Client: The target is a response regulator receiver domain-containing protein from Sphingomonas.

Its sequence is: MLTYPKVVVADDEIINIRFLEHCLTHAGWQVMSAQDGQQAVDLVASQRPDLVMLDINMPVLDGWQAAAAIRGSSGAAAGMPIIAFTSLRVGEDELRRRGFDGCLSKPCDPAHLVQEVARWRPGGELGGVERLAAVFAPAELDALIKRLRDQLAEAIANAPDPATAHRIAGAAGTLGFAQVSESWLALSTGEDSARARAYADARRAIAAIDRRLCADRVTG

The starting minibinder is: SDSEENEERYREILKEFYEEMRMFKRKFREAKEEGKSEEEIEILKELERKQAKFYNEDLEELR

This is the structural model for those sequences.
Amino acid sequence: MLTYPKVVVADDEIINIRFLEHCLTHAGWQVMSAQDGQQAVDLVASQRPDLVMLDINMPVLDGWQAAAAIRGSSGAAAGMPIIAFTSLRVGEDELRRRGFDGCLSKPCDPAHLVQEVARWRPGGELGGVERLAAVFAPAELDALIKRLRDQLAEAIANAPDPATAHRIAGAAGTLGFAQVSESWLALSTGEDSARARAYADARRAIAAIDRRLCADRVTG
Amino acid sequence: SDSEENEERYREILKEFYEEMRMFKRKFREAKEEGKSEEEIEILKELERKQAKFYNEDLEELR
């Protein structure tokens, strides 16, 4: 019935793999490991994980090359979350340009690792929406999240002004899309540097909403 | 003019704010009628407070 979410972890050092396996298994993940970037790409293709964690420095295919290969594939694999687990200091903008959705530094406290990885669980974007089901009828909730979805899509397409970004941050926060609310609030202050993160968060939310609304039509 | 444009934007935001607040008022009434728990009602209160804060900030910007 319910299955554990799946993560591929790639690192050329077995000690790092054992650390990730220990922490993430205890956090409820089914962990699959790779010792180089090519193995990681192969596992992603065959296993269709919910999350990929890549060290940057790996033999055969490094983390940058592995992320690019995953993003260059077709279907759902191109859009799955990829985070770096690395000792390198890398800017958030460079990570996004290179296909990464986030980064965790080595060494990493186990509690911090588990907390950060939890953000990427399947359906995590909709976690706040699920608690609203206690107070909104399903049709009402679907209408509310569709309205937000359409607002986000229009805003991305038309480069929102600060007032529009602030309104979206409020609407997203009301519906439990905390990441969208935070990043769009930052965008609303006029910081162009916040745009890449705000748009990435919005695209993830749009995809999650579309998947939910599509599933409802199939079952209904 | 800028003054006329700001008045139109102010009215639009105020209309949306009142519509949202009426939605919360309806949800609170329904929650009481259905016997929702204090925890469930607190969800609504938290949402109402957050939404009101954002609308008030928008309106203050157009003063």

Consultant: The effect of each swap is inferred from modelling, so structures and outcomes alike are computed rather than measured.

Client: Would the binder mutant L47→M bind better or worse than the starting design?

Consultant: Far better, by prediction. The start has no reliable placement on the target, whereas the mutant docks with M47, on its second helix, against the target's L132, F136 and T174. Flexible, unbranched methionine may fit this largely hydrophobic patch better than leucine. This becomes the working design.

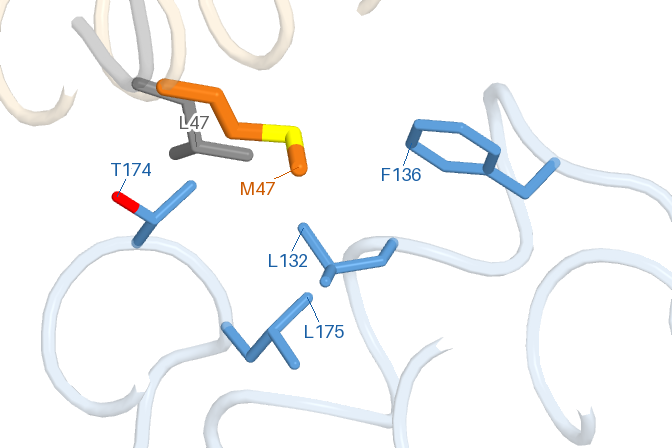
L47→M beside target L132, F136, T174 and L175, with the old side chain gray, the new one orange and target residues blue. Throughout, dashed lines are the polar contacts of just the one model drawn; a bond that most other predictions lack is treated as absent in the text.

Client: Do M23→R and F54→Y render the binder less effective?

Consultant: Yes, it is predicted to be less effective, so neither stays. On the first helix, M23 grazes target F136, while arginine brings positive charge near target R147. On the second, tyrosine retains phenylalanine's contacts with target H166, A169 and G170, but trades L185 for a hydrogen bond to S181. Binder R26 also loses its salt bridge to target E140. Either swap could be responsible.

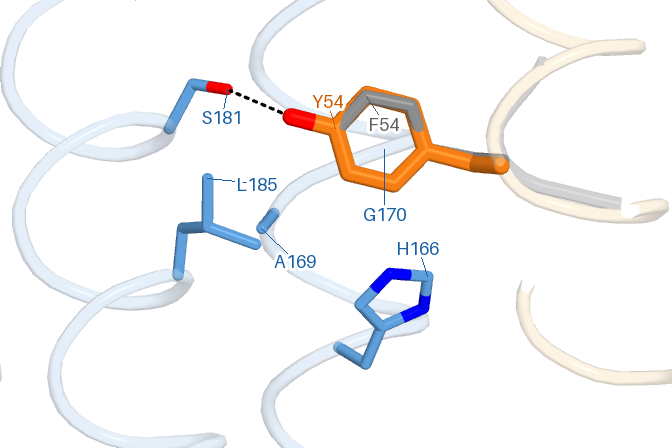
F54→Y with target H166, A169, G170, S181 and L185.

Client: Does L44→M gain or lose affinity compared with the working design?

Consultant: It loses a great deal of predicted affinity. L44, on the second helix, rests against target V135 and F136. Methionine keeps only V135, and binder K50 stops packing against target G173. Leucine's branched shape seems to suit this spot, so it stays.

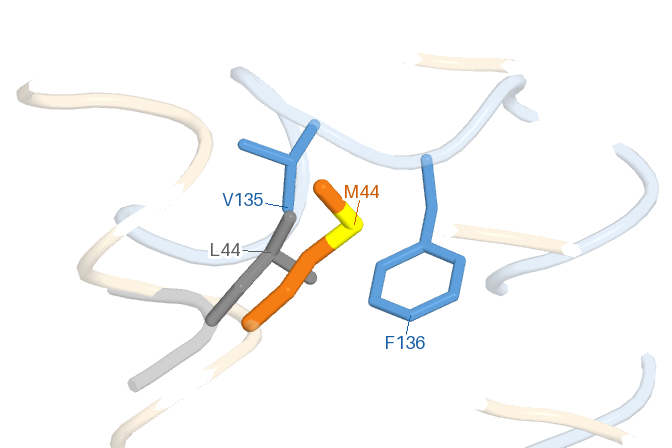
L44→M with target V135 and F136.

Client: Rank E16→K with K50→F against the working design: which binds more strongly?

Consultant: The working design, by a wide predicted margin. Its E16, on the first helix, forms a salt bridge with target R167, while K50, on the second, lies against target G173 and T174 and hydrogen-bonds to the G173 backbone. The mutant cannot be placed reliably. Charge reversal and a bulky ring are both plausible causes, and both swaps are dropped.

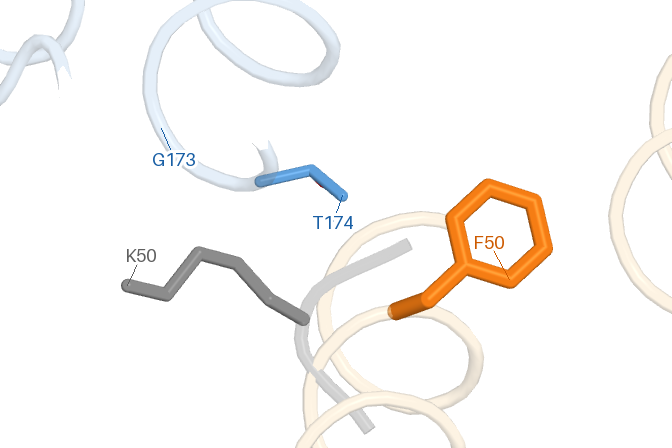
K50→F laid onto the earlier design's pose, with target G173 and T174.

Client: How do E12→R and K50→T change binding?

Consultant: They boost predicted binding, and both join the working design. The contacts don't explain why. Position 12, on the first helix, goes from no lasting contact to a like charge near target R167. Threonine at 50 still touches target G173 and T174 but gives up lysine's hydrogen bond. Neither swap can take the credit alone.

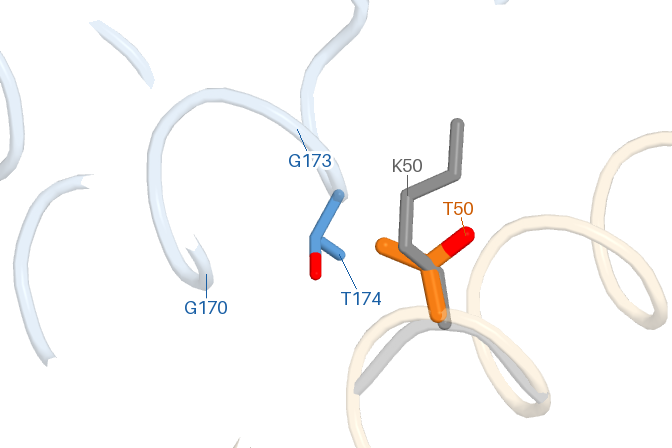
K50→T with target G170, G173 and T174.

Client: Would D58→L bind better or worse than this working design?

Consultant: Far worse, according to the prediction. D58, on the second helix, hydrogen-bonds to target H166, whereas leucine just leans on H166 and A163. Binder Q51 gains a hydrogen bond and packing with target T174, but binder R26 loses its bridge to target E140. Added hydrophobic contact apparently cannot replace the polar pairings, so D58 stays.

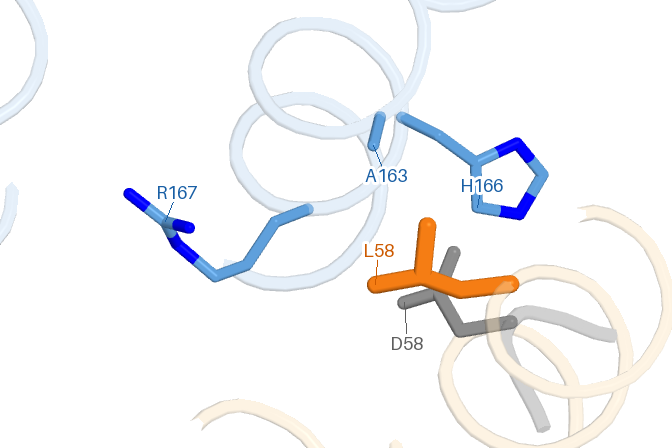
D58→L with target A163, H166 and R167.

Client: Does combining E40→D with D58→L make the binder less effective?

Consultant: Yes, modelled binding is weaker, and neither is kept. Either acid at 40, on the second helix, touches target A134. L58 again loses the hydrogen bond, contacting target A163, H166 and R167. Meanwhile binder F54 reaches target L185 and bonds through its backbone to H166, and binder Q51 meets target T174. The F54 contacts may be why the drop is smaller than with D58→L alone.

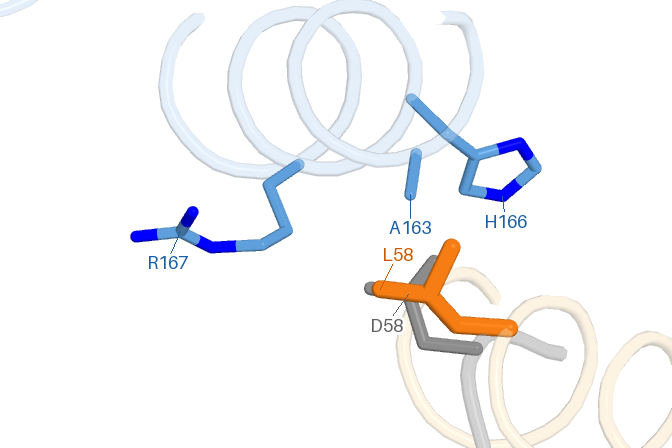
D58→L in the double mutant, with target A163, H166 and R167.

Client: Does R9→E gain or lose affinity?

Consultant: Neither; predicted affinity is about the same. R9, on the first helix, forms a salt bridge with target D161, and glutamate pairs with target R167 instead. Binder Q51 also picks up contact with target T174. One ion pair seems to substitute for the other, and the working design keeps R9.

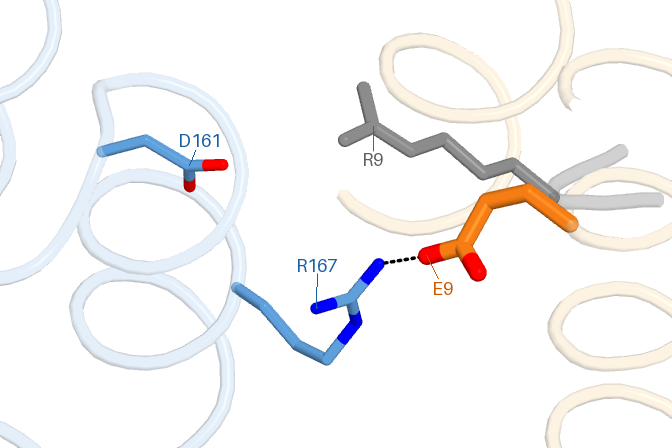
R9→E with target D161 and R167.

Client: Which binds more strongly, E46→L or the working design?

Consultant: The working design is expected to bind more strongly. E46, on the second helix, makes a salt bridge with target R131, while leucine finds no lasting partner. Losing that charge pair is the likely cost, so E46 stays.

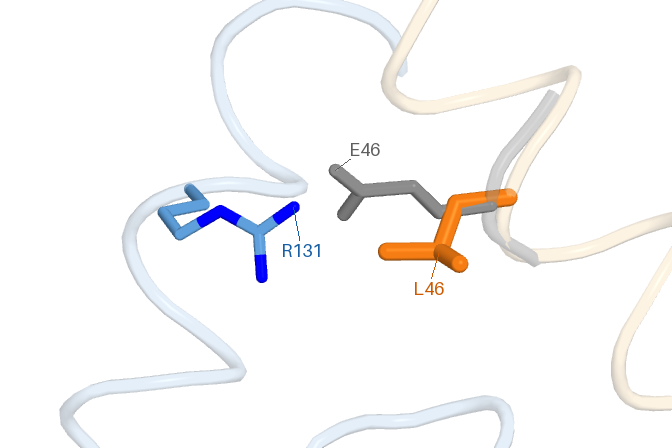
E46→L with target R131.

Client: What do M47→H and D58→W do to binding?

Consultant: They sharply erode predicted binding and are discarded. M47's fit against target L132, F136 and T174 and D58's hydrogen bond to target H166 give way to a complex with no dependable arrangement. Histidine may be too polar for that patch, and tryptophan lacks aspartate's charge, but their effects can't be separated.

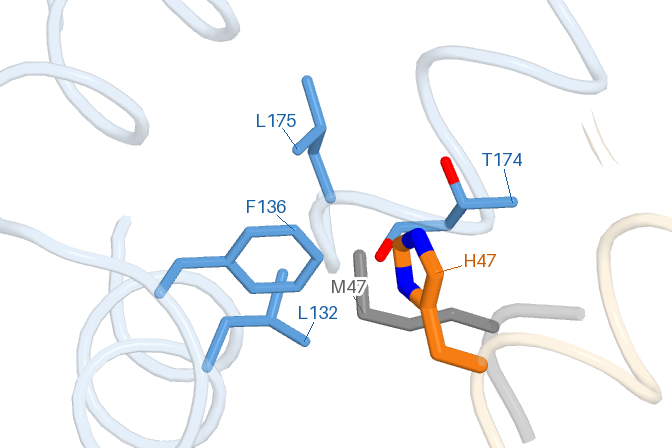
M47→H with target L132, F136, T174 and L175.

Client: Would K36→E with E46→T bind better or worse?

Consultant: Much worse in the prediction, so both are dropped. K36, in the binder's loop, donates a hydrogen bond to the backbone of target A134, which glutamate's side chain cannot do. Threonine at 46 loses the bridge to target R131. Binder E40 gains contact with target V135, but binder L44 parts from target F136. These losses probably add up.

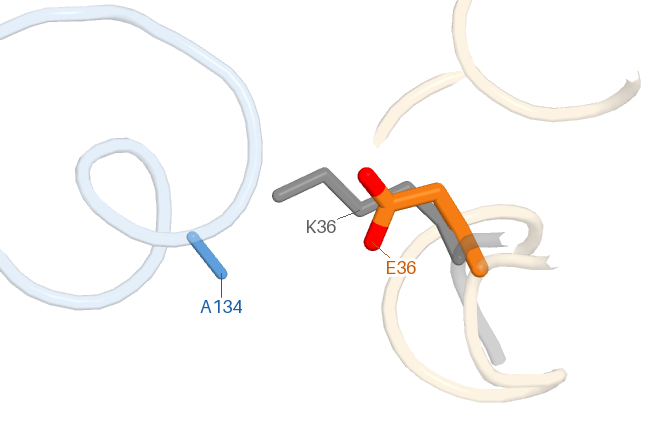
K36→E with target A134.

Client: Do E40→K and F54→M leave the binder less effective?

Consultant: Yes, computed binding is far weaker, and neither carries forward. The swapped residues' own contacts explain little: lysine keeps target A134 and adds V135, and methionine meets target H166, A169 and G170 as phenylalanine does. Binder I43 and Q51 even gain contacts. The cost may lie with binder K36 losing its bond to target A134, and binder L44 losing target F136.

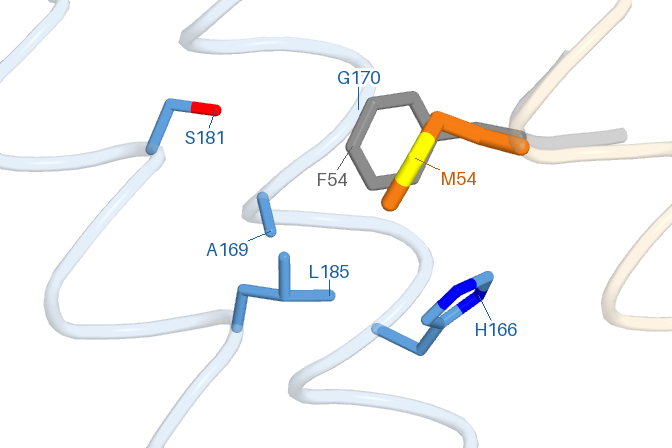
F54→M with target H166, A169, G170, S181 and L185.

Client: Does T50→Y with E57→S gain or lose affinity?

Consultant: It loses predicted affinity heavily, so the working design stands. T50 sits against target G173 and T174, and E57, also on the second helix, touches and hydrogen-bonds to target H166. The mutant has no trustworthy placement. Tyrosine may crowd the target helix, and serine may be too short to reach the histidine.

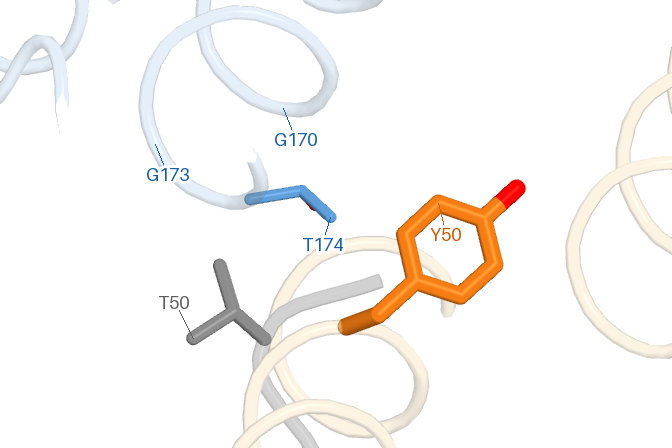
T50→Y laid onto the earlier design's pose, with target G170, G173 and T174.

Client: How does E46→D with E57→G rank against the working design?

Consultant: The working design is predicted to bind more strongly and is retained. Aspartate preserves the salt bridge to target R131, but glycine loses the hydrogen bond to target H166 and hardly reaches it. Glycine also tends to destabilize helices. That points toward position 57, though the shorter acid at 46 could contribute.

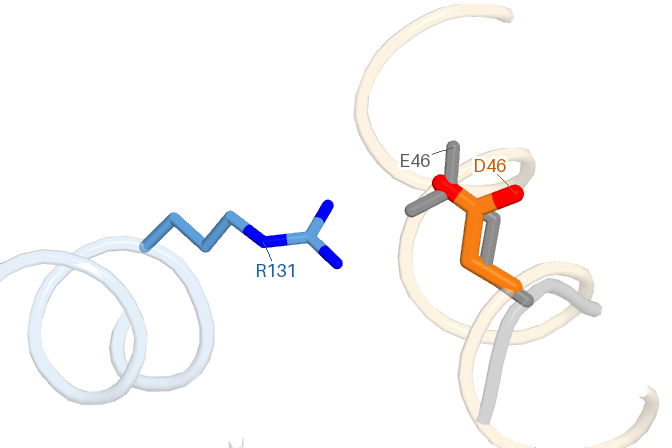
E46→D with target R131.

Client: How do L14→K and Q51→N change binding?

Consultant: They boost modelled binding, and both are kept. Position 14, on the first helix, has no stable target contact either way. On the second, Q51 only brushes target T174, whereas N51 settles against it with a backbone hydrogen bond. Target R167 also gains packing from binder Y55 and a salt bridge from binder D58. The shorter amide may let the helix seat closer, though an indirect effect of K14 remains possible.

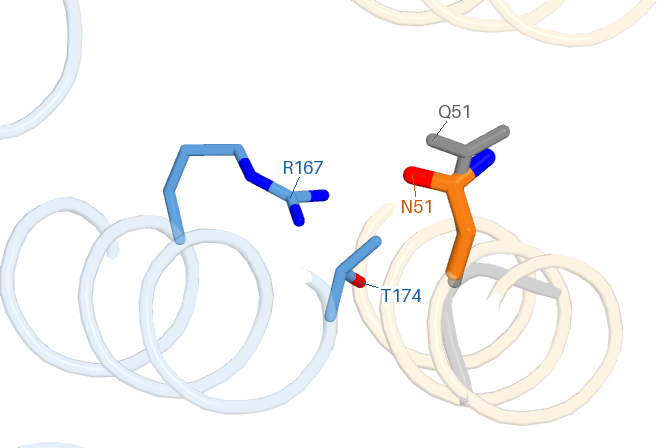
Q51→N with target R167 and T174.

Client: Which design is best overall?

Consultant: The one carrying E12→R, L14→K, L47→M, K50→T and Q51→N. It has a confidently modelled interface and is predicted to bind far better than the start.

Its sequence is: SDSEENEERYRRIKKEFYEEMRMFKRKFREAKEEGKSEEEIEILKEMERTNAKFYNEDLEELR

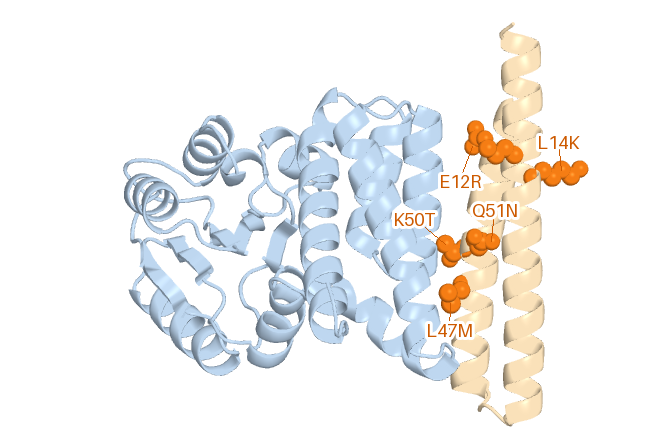
The whole final complex, with the target pale blue, the binder pale orange and side chains that differ from the start as orange spheres.

Client: What does this target want from a binder?

Consultant: The predictions favor a hydrophobic center around target F136, formed by binder M23, L44 and M47. Shape matters there: methionine beats leucine at 47, while the reverse holds at 44. Further along the second helix, they favor compact T50 and N51 against target T174, and F54 over target H166, A169 and G170, though that evidence comes from paired swaps.

Around this center, they favor matched polar partners, most clearly binder E46 for target R131 and binder D58 for target H166, with binder E57 alongside. The best design also pairs binder E20 with target R147, binder R26 and K27 with target E140, and binder K36 with the backbone of target A134. Binder position 9 tolerates either arginine or glutamate.

The predictions argue against replacing the acids at binder positions 46 and 58 with leucine. More tentatively, since these swaps come in pairs, they disfavor aromatic rings at 50, histidine at 47, very small residues at 57, arginine at 23 and charge reversals at 16, 36 and 40.